The target is a DUF4440 domain-containing protein from Achromobacter.

Target sequence: MDTPPPQALALLRELRSAFIQGDWTALRATFAHAQFSIKGSATTVESFQRFLHARRFVLTDLVLERVLDLRARDDALVLNGRYALIGQRGTQASRDGIICDATLSLARSGALWLVTSLHAVCPPERALWHNRPNAEAPIDFADASACDGLALASHGIVAGCPWR

Starting nanobody, numbered sequentially along the chain: QVQLVESGGGLVQAGDSLRLACAASGITFGIPTLGWFRQAPGKEREYIARIIMSEGTTYYADSVKGRYTISRDNAKNTAYLQMNSLKPEDTANYYCAAGTVLASRFRAESIAYWGQGTQVTVSS

Co-folded model of the target and the binder:
């Protein structure tokens, strides 16, 4: 009952890949029939793209730092995760970012897994260039039991359960 | 229940064109992606092309350069594969497939629904 279905984990992995590759066409189609919000910033994928563009922010990585809650069934998955949204501004080589808590919901329709919602909160005080979260460093990955499920979903994030 | 029905296969001569159709039925959310694979005798299934049904955006395998065109008719939930300048090496069983928009390279193991296939035979 609590083991995430393989196709749901694959959808999570592909969703992350689409964000870090900037595949806005695929993202727009993915959320065409799903709820999307980033509190205070965006209510659509298109407005999120414009929000990043207005700040000259190019997203380069999306790191799941902690699983806050994971509920999985054979026909549904709800992930509440703490993510670092990492990117570059302008031509600078430095990495900027923000910590967001996001709830992502997936559902199975027949044999297809679909995104049904994404809701995120990215408080400004969690901006990485001003306030690295010492409370999350060092994160004890040996104690993160959800890493086994997320190692499958976030294939490059965990190596013996490293989250990157 | 989603069903994919292919049509348009047959025997043609080298240099001819063929248009395959894949009609999808039983869809409640709109199918995210329809695409095509082929399987030649003695070979594994090969990804050819896919189309995002809501956006009309097309993707092609590197091996299919400019001879094949995928298109859709969203009102009929149908995808088409136009194959031009056919060669004997295009002889294969052609399968329609349905999967998510995000499926990486539309790989066979991530396909949710398959059609029964339609045979295309190209004689010299």
């Amino acid at each position: 009952m609590d083991t995430p279905p393989p196709q749901a984990l694959a959808l999570l992995r592909e969703l992350r890949s689409a964000f870090i590759q900037g595949d806005w066409t695929a993202l727009r189609a993915t959320f065409a029939h799903a709820q999307f919000s980033i509190k205070g910033s965006a209510t659509t994928v298109e407005s999120f793209q414009r929000f990043l563009h207005a700040r000259r922010f190019v997203l380069t990585d999306l790191v799941l730092e902690r699983v806050l809650d994971l509920r999985a069934r054979d026909d549904a998955l709800v992930l509440n995760g703490r993510y670092a949204l990492i990117g570059q501004r302008g031509t600078q080589a430095s990495r900027d970012g923000i910590i967001c808590d996001a709830t992502l919901s997936l559902a199975r329709s027949g044999a297809l897994w679909l995104v049904t919602s994404l809701h995120a909160v990215c408080p400004p005080e969690r901006a990485l260039w001003h306030n690295r979260p010492n409370a999350e460093a060092p994160i004890d990955f040996a104690d993160a039991s959800a890493c086994d499920g997320l190692a499958l979903a976030s294939h490059g994030i965990v190596a013996g359960c490293p989250w990157r | 229940q989603v069903q994919l029905v292919e049509s348009g296969g047959g025997l043609v001569q080298a240099g001819d064109s063929l248009r395959l159709a894949c009609a999808a039925s039983g869809i409640t959310f709109g199918i995210p992606t329809l695409g095509w694979f082929r399987q030649a005798p003695g070979k594994e299934r090969e990804y050819i092309a896919r189309i995002i049904m809501s956006e009309g955006t097309t993707y092609y395998a590197d091996s299919v350069k400019g001879r094949y065109t995928i298109s859709r008719d969203n009102a009929k939930n149908t995808a088409y594969l136009q194959m031009n300048s056919l060669k004997p090496e295009d002889t294969a069983n052609y399968y329609c497939a349905a999967g998510t928009v995000l499926a990486s390279r539309f790989r066979a193991e991530s396909i949710a629904y398959w059609g029964q296939g339609t045979q295309v035979t190209v004689s010299s």

All structures and binding effects described here are computed predictions, not experimental measurements.

Trial 1 makes the mutation Phe29Ile in the nanobody's CDR1 loop, and predicted binding is about the same. Phe29 only grazes target Ser109, while isoleucine brushes both Ser109 and Leu112. Elsewhere, binder Tyr113 loses its packing against target Leu112. One loosely engaged hydrophobic side chain seems to stand in for another, and the starting design remains the baseline.

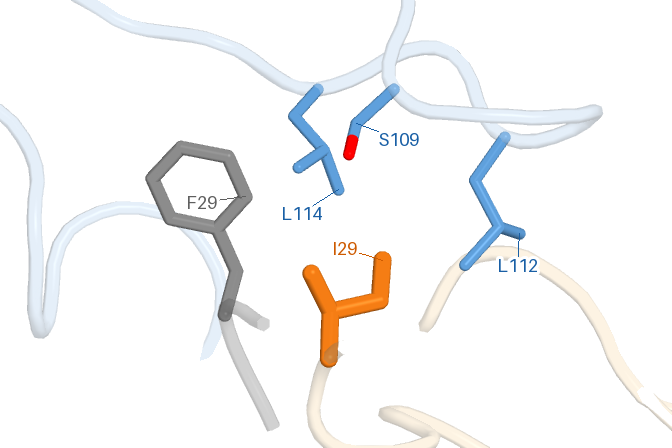
Phe29Ile, with the old side chain in gray, the new one in orange, and target Ser109, Leu112 and Leu114 in blue. Dashes in these pictures mark polar contacts in a single prediction; the discussion ignores those that don't recur across predictions.

In trial 2, Ser54Asn in CDR2 is predicted to weaken binding. Serine makes only glancing contact with target Ala29, and the mutant cannot be placed reliably on the target. The larger amide may be hard to accommodate there, but so faint a contact does not explain the loss. Ser54 stays.

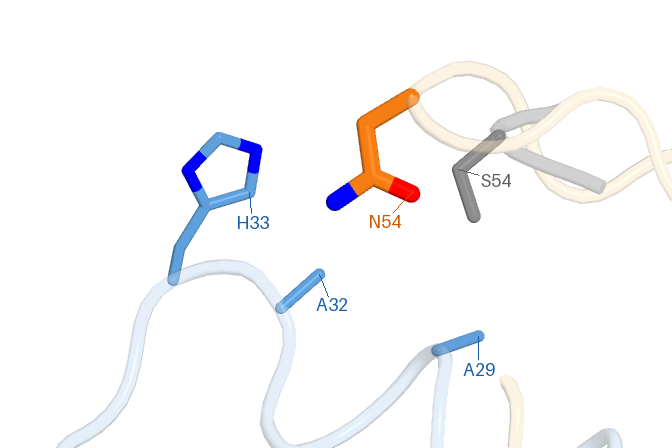
Ser54Asn, shown with target Ala29, Ala32 and His33.

Trial 3, Tyr113Phe in CDR3, is predicted to be harmful. Tyr113 packs against target Ala111 and Leu112 and forms a hydrogen bond to the backbone of Ala111. Phenylalanine keeps the ring but lacks the hydroxyl, which suggests that this group matters, plausibly through the hydrogen bond. There is no dependable model of the mutant complex to confirm this, and the baseline keeps its tyrosine.

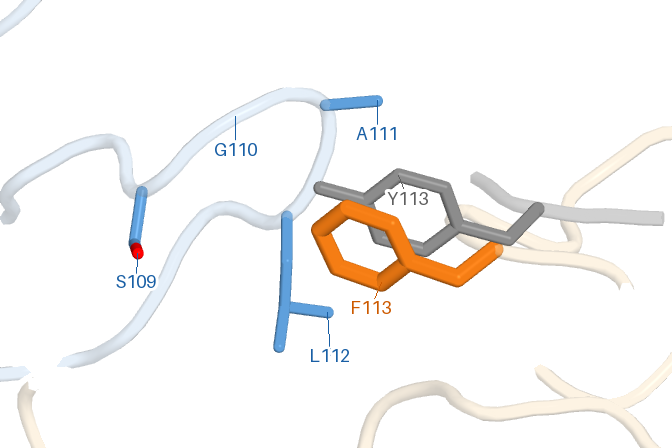
Tyr113Phe beside target Ser109, Gly110, Ala111 and Leu112.

Trial 4 combines two CDR3 mutations, Ala103Pro/Phe106Trp, and predicted binding is stronger. Ala103 hardly reaches Glu14 on a target helix, whereas proline packs against it. Neither aromatic residue at position 106 has a lasting contact with the target, and binder Leu102 gives up its packing against target Thr30. Proline may help by adding contact and stiffening the loop, but tryptophan could also shape the loop indirectly, so the credit belongs to the pair. Both enter the baseline.

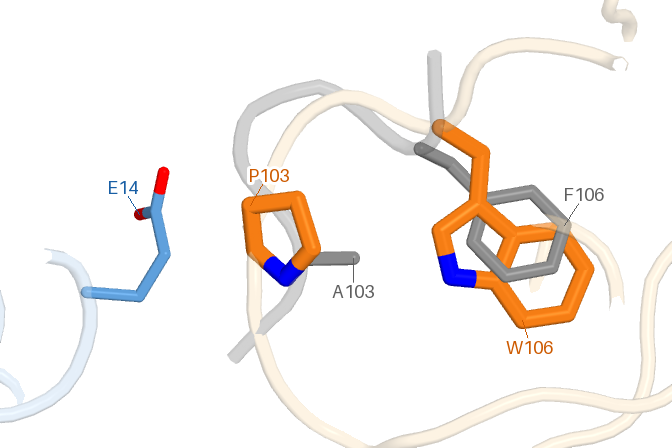
Ala103Pro/Phe106Trp, shown with target Glu14.

Thr100Ser in CDR3, trial 5, is predicted to be harmless. Threonine lightly touches target Leu112 and Trp113, and serine touches Glu14 and Leu112 just as lightly. Serine retains the hydroxyl and drops a methyl group that apparently contributes little in this setting. With nothing gained, Thr100 is retained.

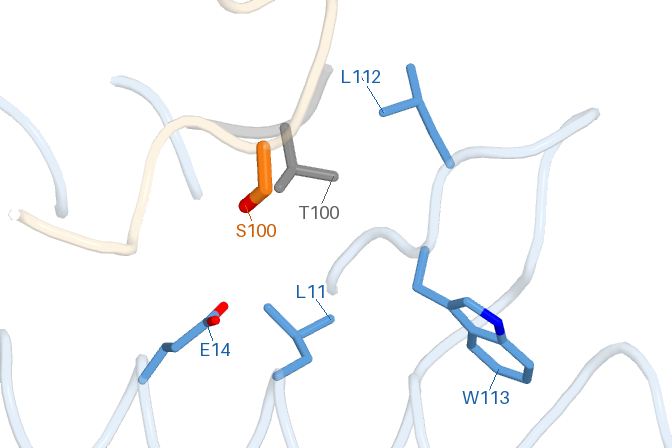
Thr100Ser among target Leu11, Glu14, Leu112 and Trp113.

Trial 6 introduces Tyr113Lys in CDR3, which is predicted to weaken binding greatly. The tyrosine rests against target Ala111 and Leu112 and bonds to the Ala111 backbone, while the lysine variant has no trustworthy bound arrangement. A flexible, charged chain is probably a poor replacement for a flat ring on this nonpolar patch. Together with the phenylalanine result, this suggests that both ring and hydroxyl contribute. The mutation is dropped.

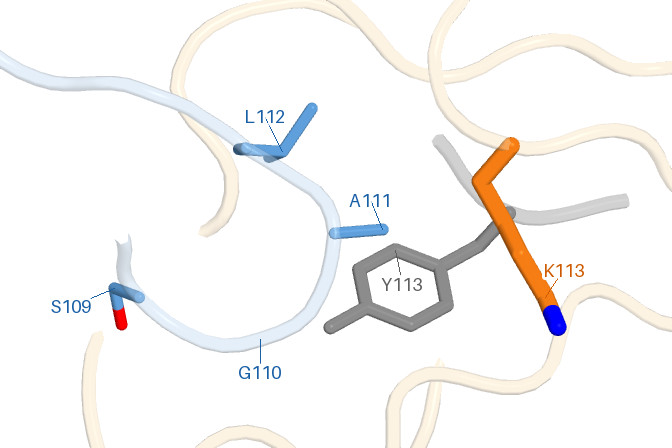
Tyr113Lys, shown with the target stretch from Ser109 to Leu112.

With Pro32Thr in CDR1, trial 7, predicted binding is much weaker. Pro32 packs against Leu112 on a target strand, and where threonine would sit is uncertain. Proline supplies a compact nonpolar ring and restricts the backbone, whereas threonine adds a polar group and more freedom. Lost packing, a looser loop or both could be responsible. The baseline keeps Pro32.

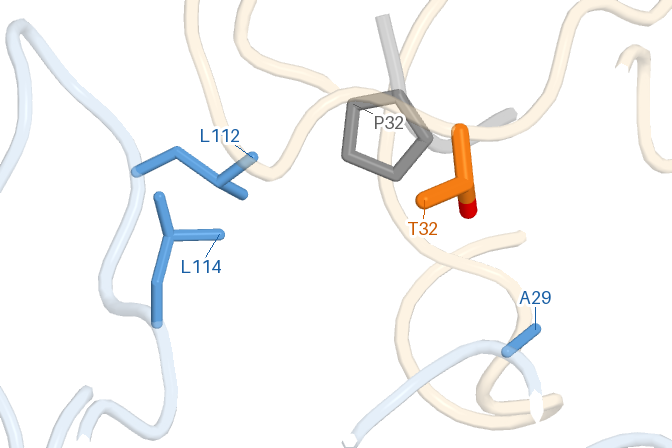
Pro32Thr near target Ala29, Leu112 and Leu114.

Trial 8, Phe29Tyr in CDR1, leaves predicted binding essentially unchanged. In the current baseline Phe29 is more engaged than it was at the start, packing against target Ser109, Leu112 and Leu114. Tyrosine still packs against Ser109 and Leu112 and adds a hydrogen bond to the Ser109 backbone, but loses Leu114. The new bond may simply offset the lost packing and the cost of taking a hydroxyl out of water. Phenylalanine stays.

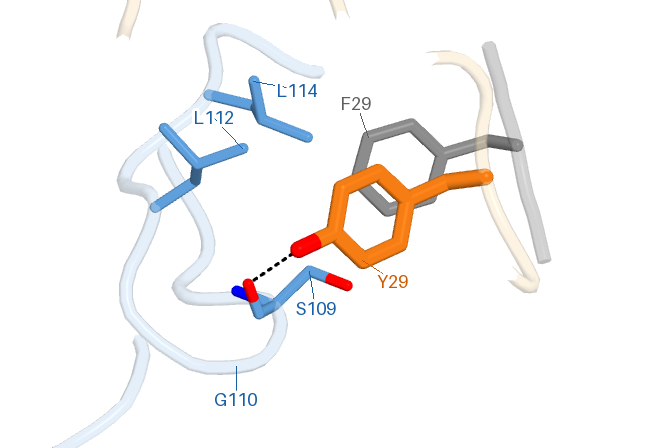
Phe29Tyr with target Ser109, Gly110, Leu112 and Leu114.

In trial 9, the CDR3 pair Thr100Asp/Pro103Gly is predicted to be harmful. In the baseline, Thr100 skims target Leu112 and Trp113, and Pro103 packs against target Glu14. The mutant's contacts cannot be assigned with confidence. Aspartate would bring a negative charge near hydrophobic residues and the acidic Glu14, while glycine would remove the proline ring and loosen the loop. Either could account for the result, and neither is carried forward.

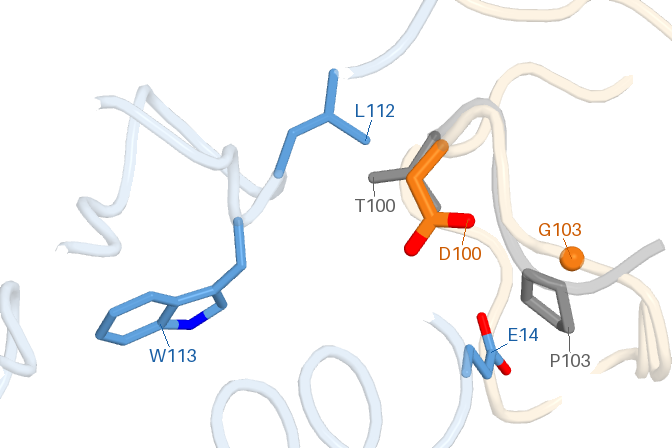
Thr100Asp/Pro103Gly, shown with target Glu14, Leu112 and Trp113.

Trial 10 makes Ile52Leu in CDR2, which is predicted to strengthen binding. In this baseline isoleucine only brushes Ala26 and Ala29 on a target helix, whereas leucine packs against Ala29. The two side chains have the same size and similar hydrophobicity, so shape is the likely explanation. Leucine branches one carbon farther from the backbone, which may let it settle onto the small alanine side chain. Leu52 joins the baseline.

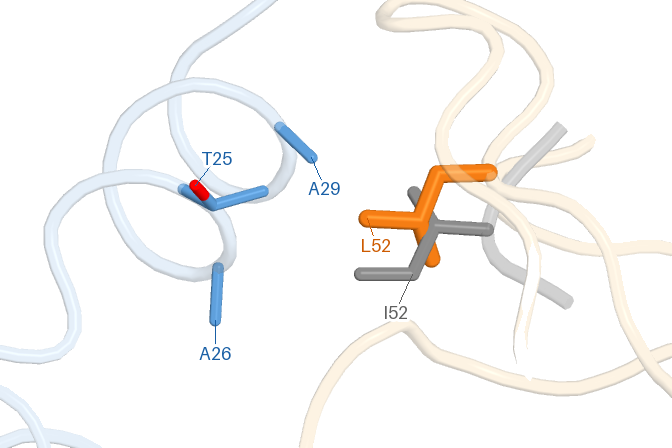
Ile52Leu alongside target Thr25, Ala26 and Ala29.

Trial 11 changes CDR2 and CDR3 together with Ser54Asn/Leu102Met, and predicted binding is far weaker. Ser54 lies at the fringe of target Ala29 and Ala32, while Leu102 packs against the helical residues Glu14, Leu15 and Ala18. No reliable bound structure emerges for the mutant. The longer, more flexible methionine may fit that helix less well, but Ser54Asn was already unfavorable alone in the starting design, so the loss cannot be pinned on position 102. Both mutations are discarded.

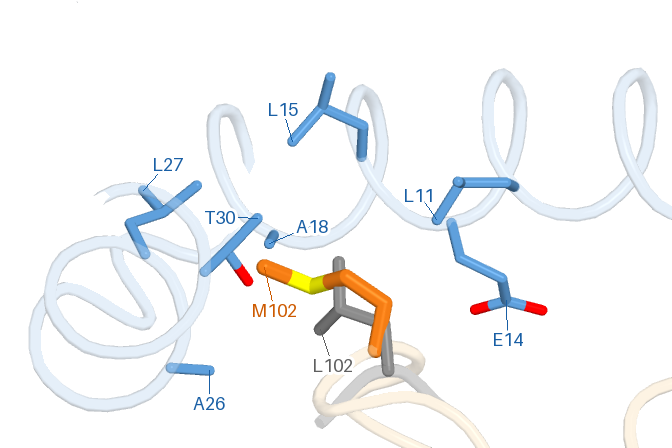
Leu102Met among target residues including Glu14, Leu15, Ala18 and Ala26.

Gly30Pro in CDR1, trial 12, is predicted to strengthen binding by a large margin. Glycine scarcely meets His33 in a target loop, but proline packs against it. The proline ring offers a nonpolar surface that can lie against a histidine ring. It also replaces the most flexible residue with the most constrained one, which may lower the cost of ordering CDR1 on binding. This design becomes the baseline.

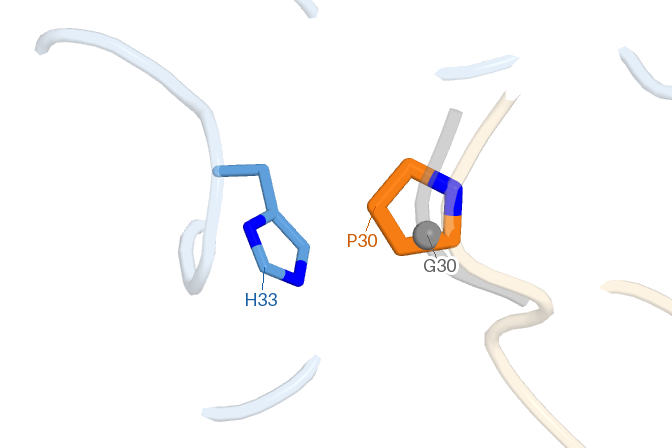
Gly30Pro next to target His33.

In trial 13, Val101Ala in CDR3 is predicted to be neutral. Valine packs against target Ala26 and Ala29, and the shorter alanine keeps only Ala29. The surrounding contacts also shift. Binder Pro32 gains packing with target Leu114, binder Leu52 gains target Thr25, and binder Glu55 moves its packing from target Ala29 to Arg28. Meanwhile, binder Thr100 and Leu102 lose target Leu112 and Ala18, respectively. These gains and losses appear to cancel, and Val101 is kept.

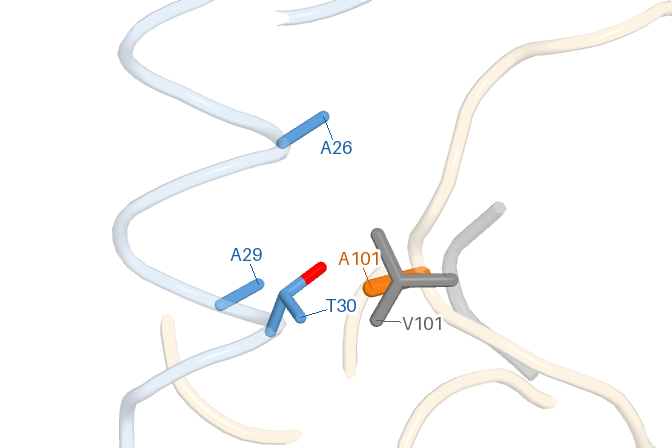
Val101Ala with target Ala26, Ala29 and Thr30.

Trial 14, Phe29Gly in CDR1, is predicted to be very harmful. The phenyl ring lies against target Ser109, Leu112 and Leu114, whereas glycine makes no persistent contact. Binder Pro32 also loses its packing against target Leu112. Since isoleucine and tyrosine were tolerated in earlier baselines, the position seems to need hydrophobic bulk more than one particular ring, perhaps partly to hold the neighboring loop in place. The baseline is unchanged.

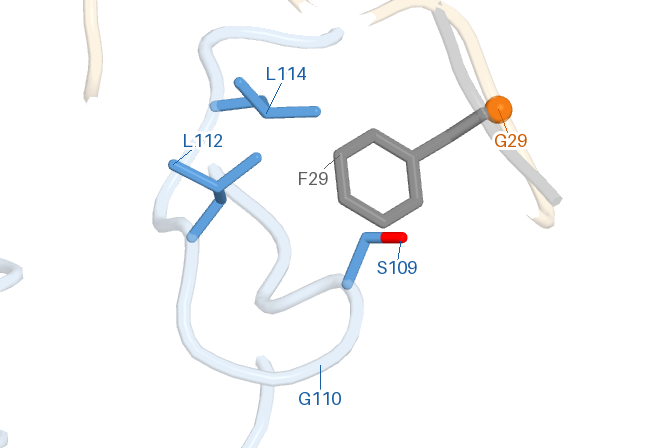
Phe29Gly beside target Ser109, Gly110, Leu112 and Leu114.

Trial 15 places Ala108Glu in CDR3, and predicted binding stays about level. Neither alanine nor glutamate holds a contact with the target, so the added charge can probably remain in water. Binder Thr100 loses its packing against target Leu112 without evident cost. The mutation is not adopted.

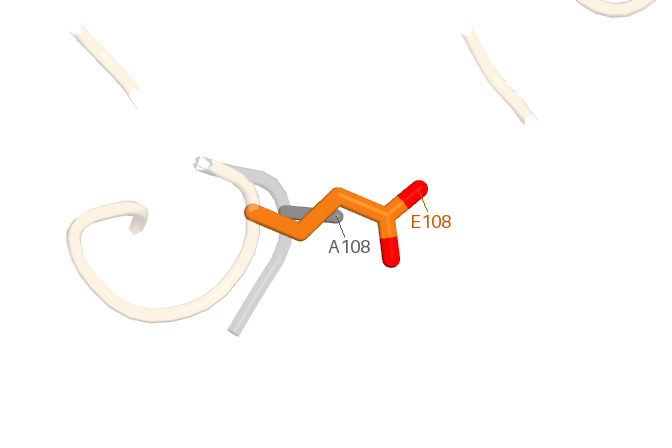
Ala108Glu, with no target residue close enough to be drawn.

The best design overall is the baseline established in trial 12, which carries Gly30Pro/Ile52Leu/Ala103Pro/Phe106Trp. Its predicted binding is much stronger than that of the starting nanobody, and its interface is modelled with confidence.

Final sequence: QVQLVESGGGLVQAGDSLRLACAASGITFPIPTLGWFRQAPGKEREYIARILMSEGTTYYADSVKGRYTISRDNAKNTAYLQMNSLKPEDTANYYCAAGTVLPSRWRAESIAYWGQGTQVTVSS

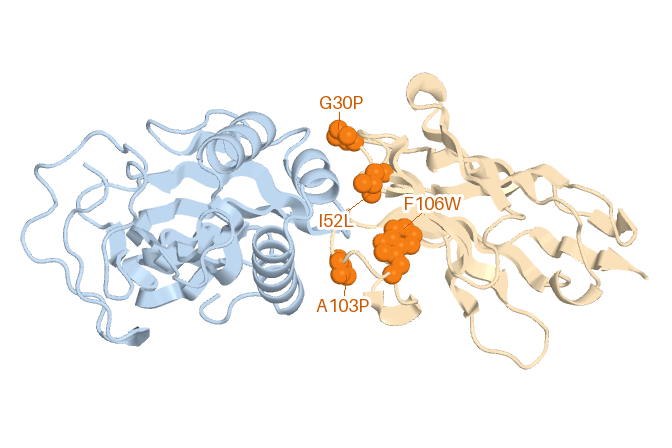
The whole final complex, with the target in pale blue, the binder in pale orange and the side chains that differ from the start as orange spheres.

Against this target, the predictions favor a binder that covers two largely nonpolar surfaces with well-fitting side chains. The first centers on target Leu112, which binder Phe29, Pro32, Thr100, Ala112 and Tyr113 all contact. Here the preferences are a bulky hydrophobic or aromatic residue at 29, proline at 32, and tyrosine, with both ring and hydroxyl, at 113. Nearby, proline at binder position 30 meets target His33 and gives the largest predicted gain.

The second surface is helical. Leucine is favored over isoleucine at binder position 52, against target Ala29. Binder Leu102, against target Glu14, Leu15 and Ala18, and the Pro103 and Trp106 pair are worth keeping, although none of these positions was changed alone. The final model also has a salt bridge from binder Glu55 to target Arg28 and a hydrogen bond from binder Ser104 to target Asp23, whose importance is untested.

The binder tolerates serine at 100, alanine at 101 and glutamate at 108, without predicted benefit. The predictions argue against glycine at 29, threonine at 32, asparagine at 54, and phenylalanine or lysine at 113, as well as the combinations Thr100Asp/Pro103Gly and Ser54Asn/Leu102Met.